# Mutational analysis of a nanobody against a colicin D domain

The target is the Colicin D C-terminal domain-containing protein from Micromonospora endolithica.

Target sequence: MSEYGLRCHAPQGVAGFDAFEAALHAFVAAPGTLRVTGTYTRMPDEPVILNHNRTTRQVVIQKTATGEFVSGWTMSEAQLGYVVRDRRLGGGS

Starting nanobody, numbered sequentially: QVQLQESGGGLVQAGGSLRLSCAASGRLSSNNIMGWYRQAPGKERELVATILTDGRANYADSVRGRFTIARDNAKNTVYLQMNSLNPEDTAVYYCNALDFGTQEEGIYSYWGQGTQVTVSS

Predicted starting complex, target first:
Amino acid sequence: MSEYGLRCHAPQGVAGFDAFEAALHAFVAAPGTLRVTGTYTRMPDEPVILNHNRTTRQVVIQKTATGEFVSGWTMSEAQLGYVVRDRRLGGGS
Amino acid sequence: QVQLQESGGGLVQAGGSLRLSCAASGRLSSNNIMGWYRQAPGKERELVATILTDGRANYADSVRGRFTIARDNAKNTVYLQMNSLNPEDTAVYYCNALDFGTQEEGIYSYWGQGTQVTVSS
Repeated sequence: MSEYGLRCHAPQGVAGFDAFEAALHAFVAAPGTLRVTGTYTRMPDEPVILNHNRTTRQVVIQKTATGEFVSGWTMSEAQLGYVVRDRRLGGGS
Repeated sequence: QVQLQESGGGLVQAGGSLRLSCAASGRLSSNNIMGWYRQAPGKERELVATILTDGRANYADSVRGRFTIARDNAKNTVYLQMNSLNPEDTAVYYCNALDFGTQEEGIYSYWGQGTQVTVSS
């Protein structure tokens, strides 16, 4: 799990288990997940790693410097295009 | 709200097989990751297997070759076929769904209540 440097806080709640982090690590480690260093427009001065699957359009964003989880979601086709072409995410339509 | 319901656990002799099922009720997006985790007495919960909506699977080294994960996207149901079971596989098995929202909404995690698997020697 630490081999990809992804770090996140477990969601506060009843579970008390790092299941959220474990599931994110499983995504990042999956054979279909690509990693590129790039930018996220909500954090313009912070390099990020864009962990993404081109087929499902899922993305998990982590800070390059610390590995800290930033956010994730299902990208639009346009957003995926910017990631693939420009290594850039955010603000897409 | 999404709820996950596991089934198929039980007692089995070493060398035997079990098939676990987990069905999601409620609305998962079309873009989620489902998986199985397990927790043995005195140990931390660990990943067993995950599967993406496109069918790509990932396995813990300890179960690779013996367990197979599969999913039915139309039913939002995930299965774990567990073969060649040994006592070290004894644990509560938990189903998980990791749901990727749209429009930068984030990622949501849902868990089942768990199902006991006991492998006797």

All structures and binding effects described here are computed, not measured in a laboratory.

Mutant 1. N31Y+F100T changes the binder's CDR1 and CDR3 loops. Asn31 hydrogen-bonds to target Thr56, Gln58 and Thr74, while Phe100 lies against target Gln58, Val60 and Trp73 and bonds through its backbone to Thr74. The pair is predicted to diminish binding sharply, so the starting design remains the baseline. No reliable bound structure emerges; lost hydrogen bonds or lost aromatic packing could be responsible.

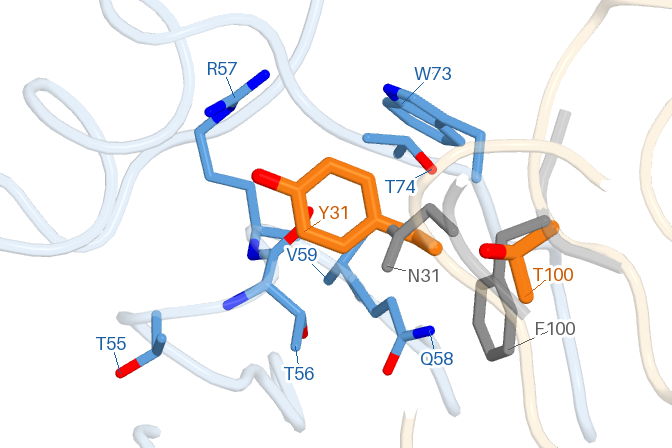
N31Y+F100T on the baseline pose, with old side chains gray, new ones orange and target residues, including Thr56, Gln58 and Trp73, blue. Dashes in these pictures mark polar contacts in a single prediction; the text follows the consensus of the predictions, so the two can differ.

Mutant 2. D54T+L98W replaces CDR2 Asp54, which touches target Thr56, and CDR3 Leu98, which sits against Phe20, Ala23 and Leu24 of a target helix. This is a poorer predicted binder, with uncertain placement. Tryptophan may be too bulky for that helical surface, although D54T could contribute.

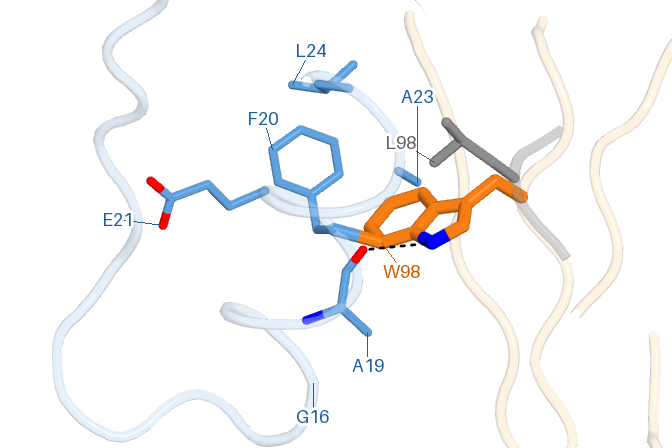
L98W beside target Phe20, Ala23 and Leu24.

Mutant 3. F100G+I107V shortens two hydrophobic CDR3 residues: Phe100, against target Val60 and Trp73, and Ile107, against target Phe20, Phe69 and Gly72. The mutations are expected to reduce affinity greatly. The complex cannot be modelled dependably, but both remove nonpolar surface, and glycine may also loosen the loop.

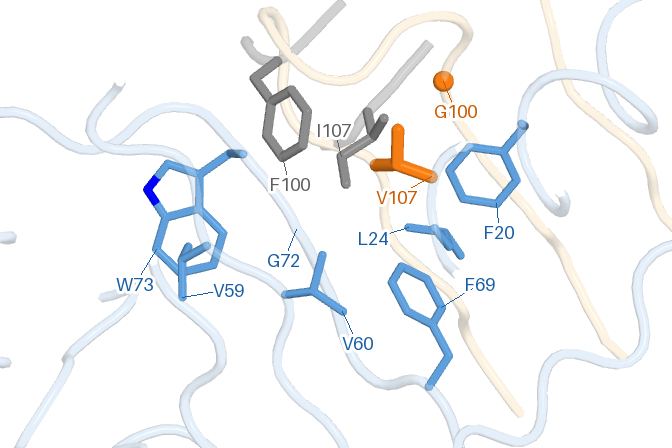
F100G+I107V near target Phe20, Val60, Phe69 and Trp73.

Mutant 4. E104D+S109A also lies in CDR3. Glu104 forms a salt bridge with target Arg42, hydrogen-bonds to Tyr40 and touches Trp73; binder Ser109 only grazes target Phe20. The combination is predicted to diminish binding. Aspartate keeps the charge with less reach, but without a trustworthy structure the cause remains open.

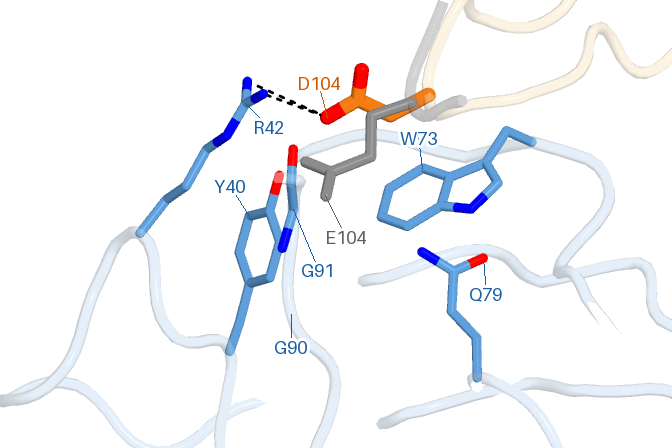
E104D beside target Tyr40, Arg42 and Trp73.

Mutant 5. R56L+L98R exchanges CDR2 Arg56, next to target Gly32, and Leu98, on target Phe20, Ala23 and Leu24. A far poorer predicted binder results, with no clear binding mode. Placing a charge against the nonpolar helix face is a plausible cause.

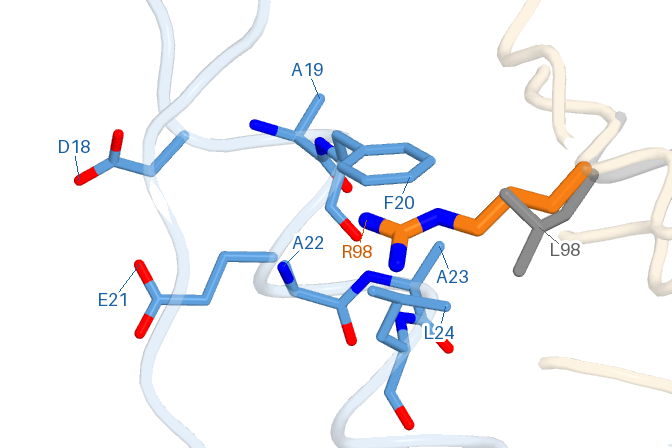
L98R on the baseline pose, near target Phe20, Ala23 and Leu24.

Mutant 6. T53L+F100V alters CDR2 Thr53, which brushes target Thr56, and Phe100, which covers target Gln58, Val60 and Trp73. Together they are expected to reduce affinity markedly. The new contacts are unresolved, but valine, though hydrophobic, probably cannot span the surface that a phenyl ring does.

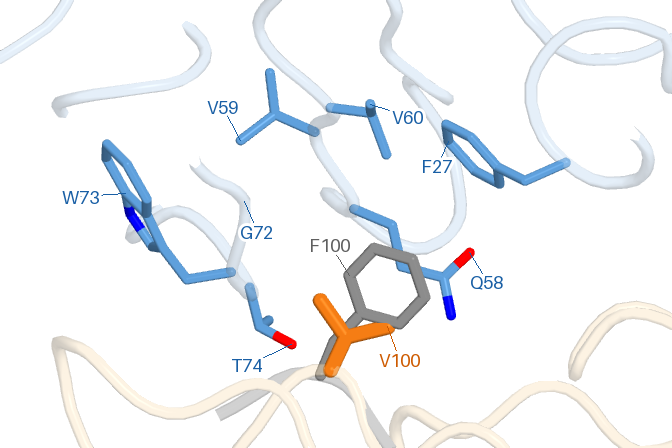
F100V on the baseline pose, near target Gln58, Val60 and Trp73.

Mutant 7. N31M+F100L puts aliphatic side chains in place of Asn31 and Phe100, both of which contact target Gln58 and Thr74. This is predicted to diminish binding severely, and no credible complex is obtained. Methionine lacks asparagine's hydrogen-bonding amide and leucine lacks a flat ring; either loss may matter.

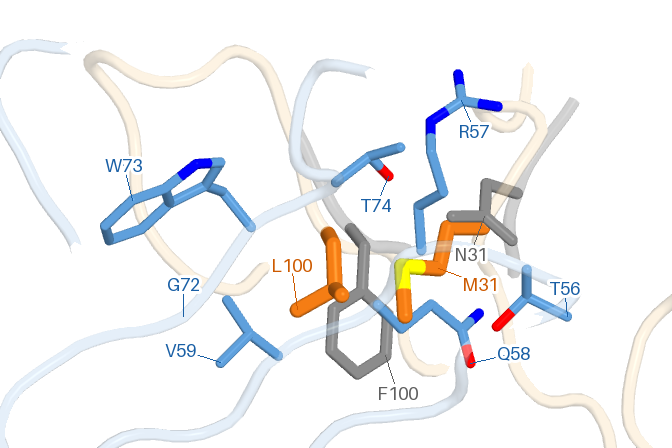
N31M+F100L on the baseline pose, near target Gln58, Trp73 and Thr74.

Mutant 8. F100Y+E104W enlarges two binder residues that touch target Trp73, of which Glu104 also pairs with target Arg42. The mutant is a much poorer predicted binder, and its position is uncertain. Tryptophan cannot form the salt bridge, and tyrosine's hydroxyl may be hard to bury.

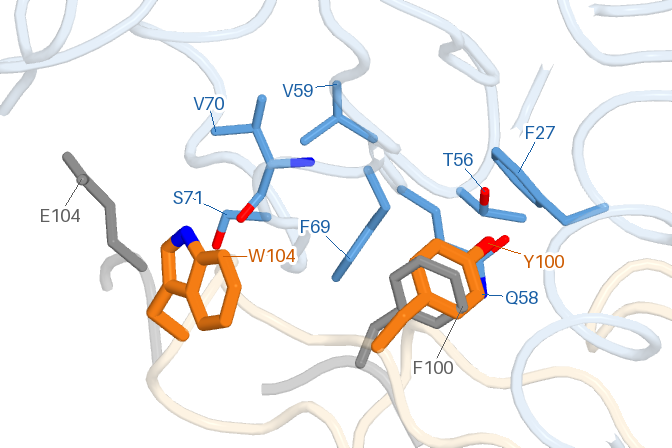
F100Y+E104W on the baseline pose, with target Phe27, Gln58 and Phe69.

Mutant 9. D54N+I107F neutralizes Asp54, beside target Thr56, and replaces Ile107, against target Phe20, Phe69 and Gly72. These changes are expected to reduce affinity. With no dependable structure, crowding by the larger ring is only a possible explanation.

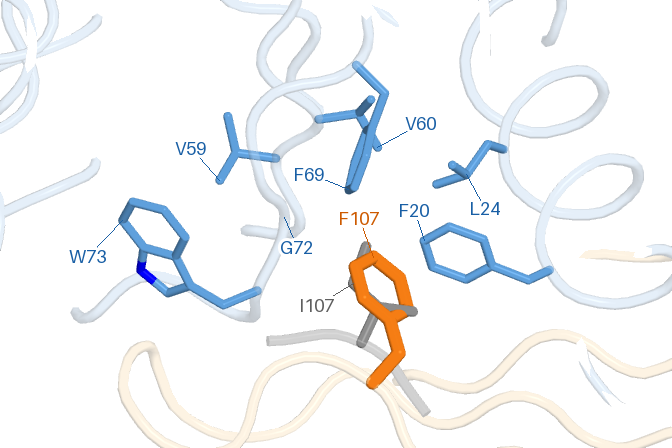
I107F near target Phe20, Phe69 and Gly72.

Mutant 10. L98F+F100I swaps side-chain types between Leu98, on the target helix, and Phe100, on target Val60 and Trp73. The swap is predicted to diminish binding strongly. Its contacts cannot be assigned, but as both positions stay hydrophobic, shape appears to matter.

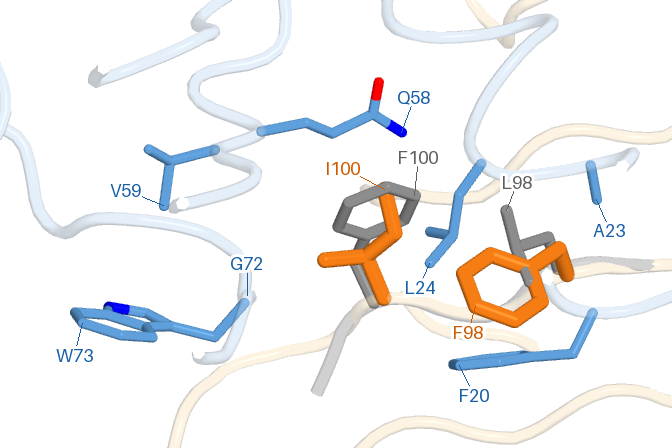
L98F+F100I on the baseline pose, near target Phe20, Leu24 and Trp73.

Mutant 11. N31H+G101I replaces Asn31, hydrogen-bonded to target Thr56, Gln58 and Thr74, and CDR3 Gly101, whose backbone pairs with that of target Thr74. Predicted binding is essentially unchanged, and the starting design stays the baseline. His31 touches target Thr74 and bonds through its backbone to Gln58. Binder Ile101 keeps the backbone pairing, which needs no particular side chain and may explain the tolerance.

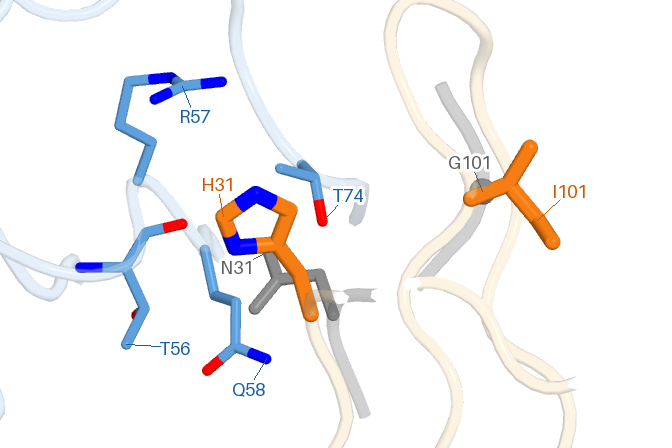
N31H+G101I beside target Thr56, Gln58 and Thr74.

Mutant 12. T53V+A57P changes CDR2, where Thr53 lightly touches target Thr56 and Ala57 makes no persistent contact. The pair is predicted to boost binding greatly and becomes the baseline. Neither new residue steadily contacts the target. Elsewhere, binder Ile33, Tyr37 and Leu47 gain packing against target Gln58, Ala23 and Ala26, respectively, while binder Asn31, Arg45 and Thr50 lose packing against target Thr74, Phe17 and Ala26. Proline restricts the backbone, so an indirect effect on CDR2 shape is plausible, but neither mutation can be credited alone.

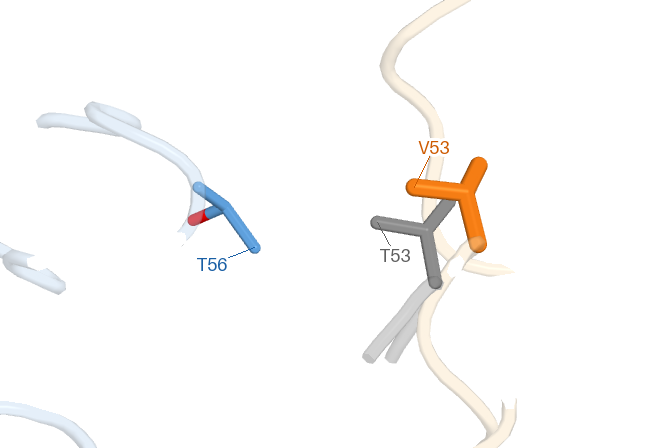
T53V with target Thr56.

Mutant 13. F100I+G106F alters Phe100, now against target Phe27 as well as Gln58, Val60 and Trp73, and CDR3 Gly106, backbone-bonded to target Gly72. Relative to the new baseline, this is a far poorer predicted binder. No convincing complex emerges; losing the ring at 100 or adding bulk at 106 could unseat the loop.

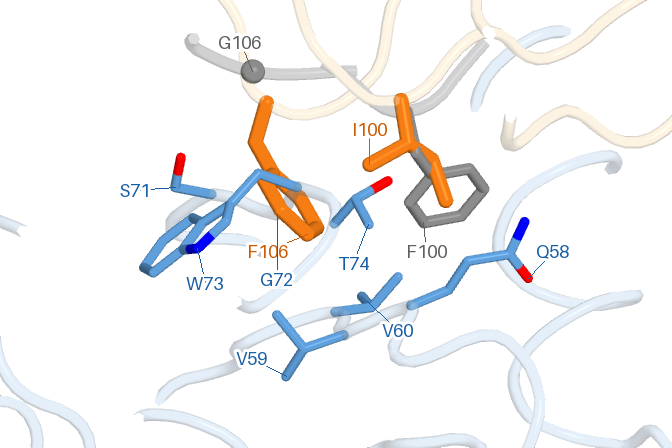
F100I+G106F on the baseline pose, near target Val60, Gly72 and Trp73.

Mutant 14. R56Y+N96P changes two peripheral residues: Arg56 skims target Asn53 and Thr55, and CDR3 Asn96 skims target Ala23. Expected affinity is about the same, and the baseline is kept. The binder shifts, bringing Tyr56 onto target Ala30 and Pro31, Pro96 onto target Ala19, and Tyr37 from target Ala23 to Asp18. Losses, including the Asn31 hydrogen bond to target Gln58, may offset the gains.

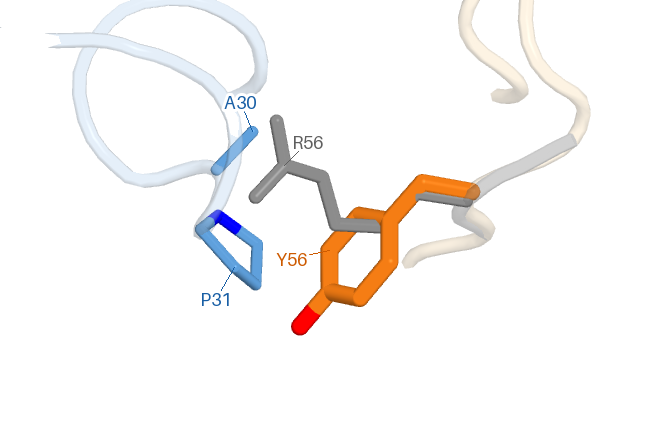
R56Y near target Ala30 and Pro31, with the old binder laid onto the new pose.

Mutant 15. S30D+E104D replaces CDR1 Ser30, which has no lasting contact, and Glu104, which engages target Tyr40, Arg42, Trp73 and Gly91. The mutations are expected to enhance affinity and join the baseline. Asp30 makes no steady contact, and Asp104 keeps only the Arg42 salt bridge. Binder Gln103 now lies against target Trp73 and hydrogen-bonds to Gln79, while binder Ile107 takes over from Gly106 in bonding to target Gly72. This CDR3 adjustment may help, but E104D also appears in the less favorable mutant 4, so the partner mutation or background probably matters.

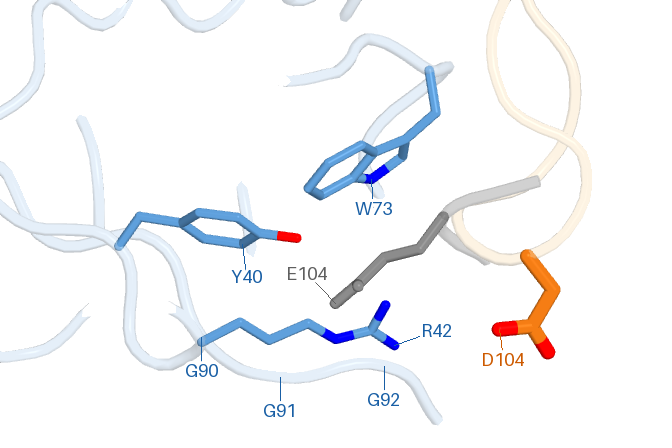
E104D near target Tyr40, Arg42, Trp73 and Gly91.

Mutant 16. I33L+I107T changes CDR1 Ile33, against target Phe27 and Gln58, and Ile107, against target Phe69 and Gly72. The result is a poorer predicted binder. Leu33 touches target Ala26 and Phe27; Thr107 adds hydrogen bonds to the target backbone at Gly72 and Trp73 but loses Phe69. The added polar bonds apparently do not repay the altered packing.

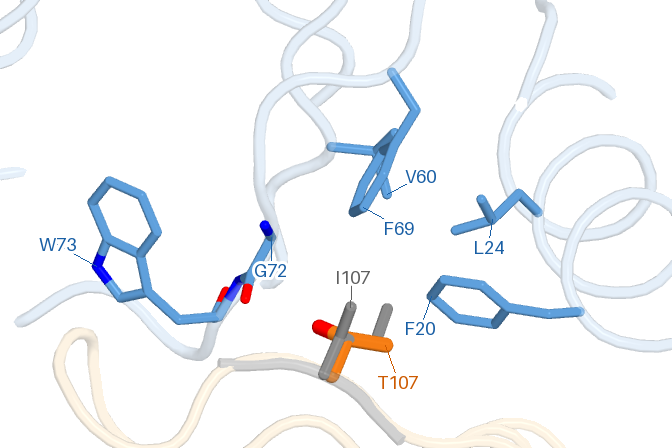
I107T beside target Phe69, Gly72 and Trp73.

Mutant 17. N31L+F100Y replaces Asn31, bonded to target Thr56, Gln58 and Thr74, and Phe100, set among target Phe27, Gln58, Val60 and Trp73. The pair is predicted to diminish binding steeply, leaving the bound geometry undefined. As in mutant 8, the hydroxyl may fit poorly, and leucine cannot make side-chain hydrogen bonds.

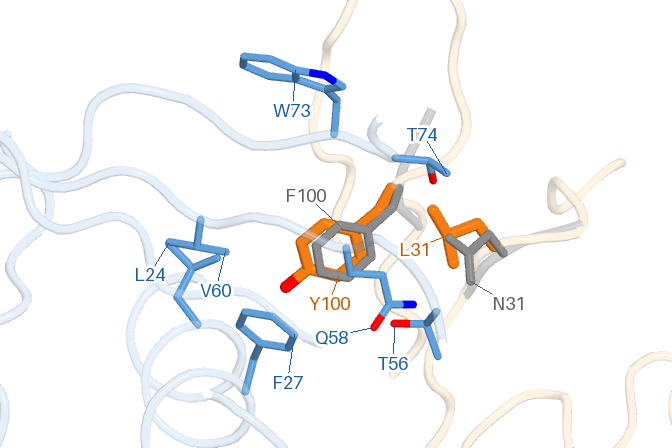
N31L+F100Y on the baseline pose, near target Phe27, Gln58 and Trp73.

Mutant 18. N58I+Q103W replaces CDR2 Asn58, which rests on target Pro31, and Gln103, which contacts target Trp73 and Gln79. This is expected to reduce affinity drastically. No reliable model shows why, though tryptophan's bulk or the loss of the polar group at 58 could contribute.

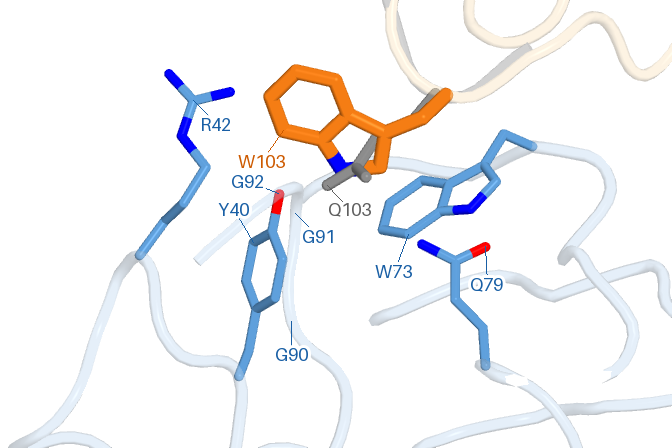
Q103W near target Arg42, Trp73 and Gln79.

Mutant 19. G101L+Q103Y changes Gly101, backbone-paired with target Thr74, and Gln103, which touches target Trp73 and bonds to Gln79. Predicted binding holds level, and the mutations are not carried forward. Leu101 retains the backbone bond. Tyr103 hydrogen-bonds to target Arg42 and lies against Arg42, Trp73 and Gly91, perhaps compensating for the lost Gln79 bond.

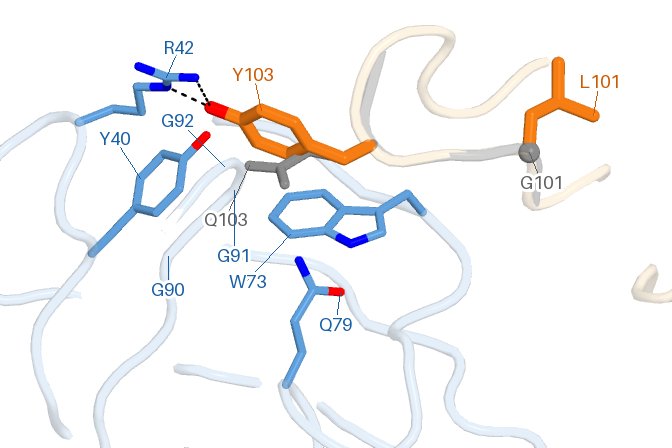
G101L+Q103Y with target Arg42, Trp73, Gln79 and Gly91.

The best design overall carries S30D+T53V+A57P+E104D and is a far better predicted binder than the starting nanobody.

Final sequence: QVQLQESGGGLVQAGGSLRLSCAASGRLSDNNIMGWYRQAPGKERELVATILVDGRPNYADSVRGRFTIARDNAKNTVYLQMNSLNPEDTAVYYCNALDFGTQDEGIYSYWGQGTQVTVSS

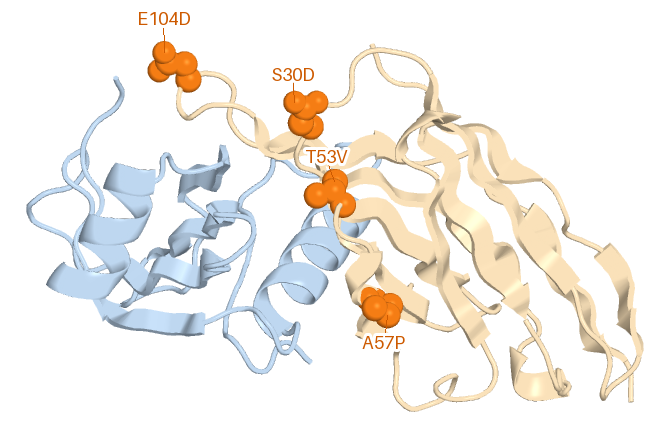
The final complex, with the target pale blue, the binder pale orange and the S30D+T53V+A57P+E104D side chains as orange spheres.

Against this target, the predictions favor a CDR3 with closely fitted hydrophobic side chains: Phe100 against target Phe27, Gln58, Val60 and Trp73; Leu98 against target Ala23 and Leu24; and Ile107 against target Phe69 and Gly72. Binder Ile33, Tyr37, Leu47, Ser109 and Trp111 extend the packing along the target helix from Ala19 to Phe27.

The favored polar contacts are backbone bonds from binder positions 101 and 107 to target Thr74 and Gly72, an acidic residue at 104 facing target Arg42, and hydrogen-bonding residues at binder positions 31 and 103. Histidine at 31, tyrosine at 103 and isoleucine or leucine at 101 appear tolerated. The largest predicted gain comes from Val53 and Pro57 together, so positions outside the contact surface also deserve attention.

Above all, the predictions argue against replacing Phe100: every such mutant fares far worse, although each carries a second mutation. With the same caveat, they disfavor aromatic or positively charged residues at binder position 98, smaller, polar or aromatic residues at 107, and tryptophan at 103 or 104.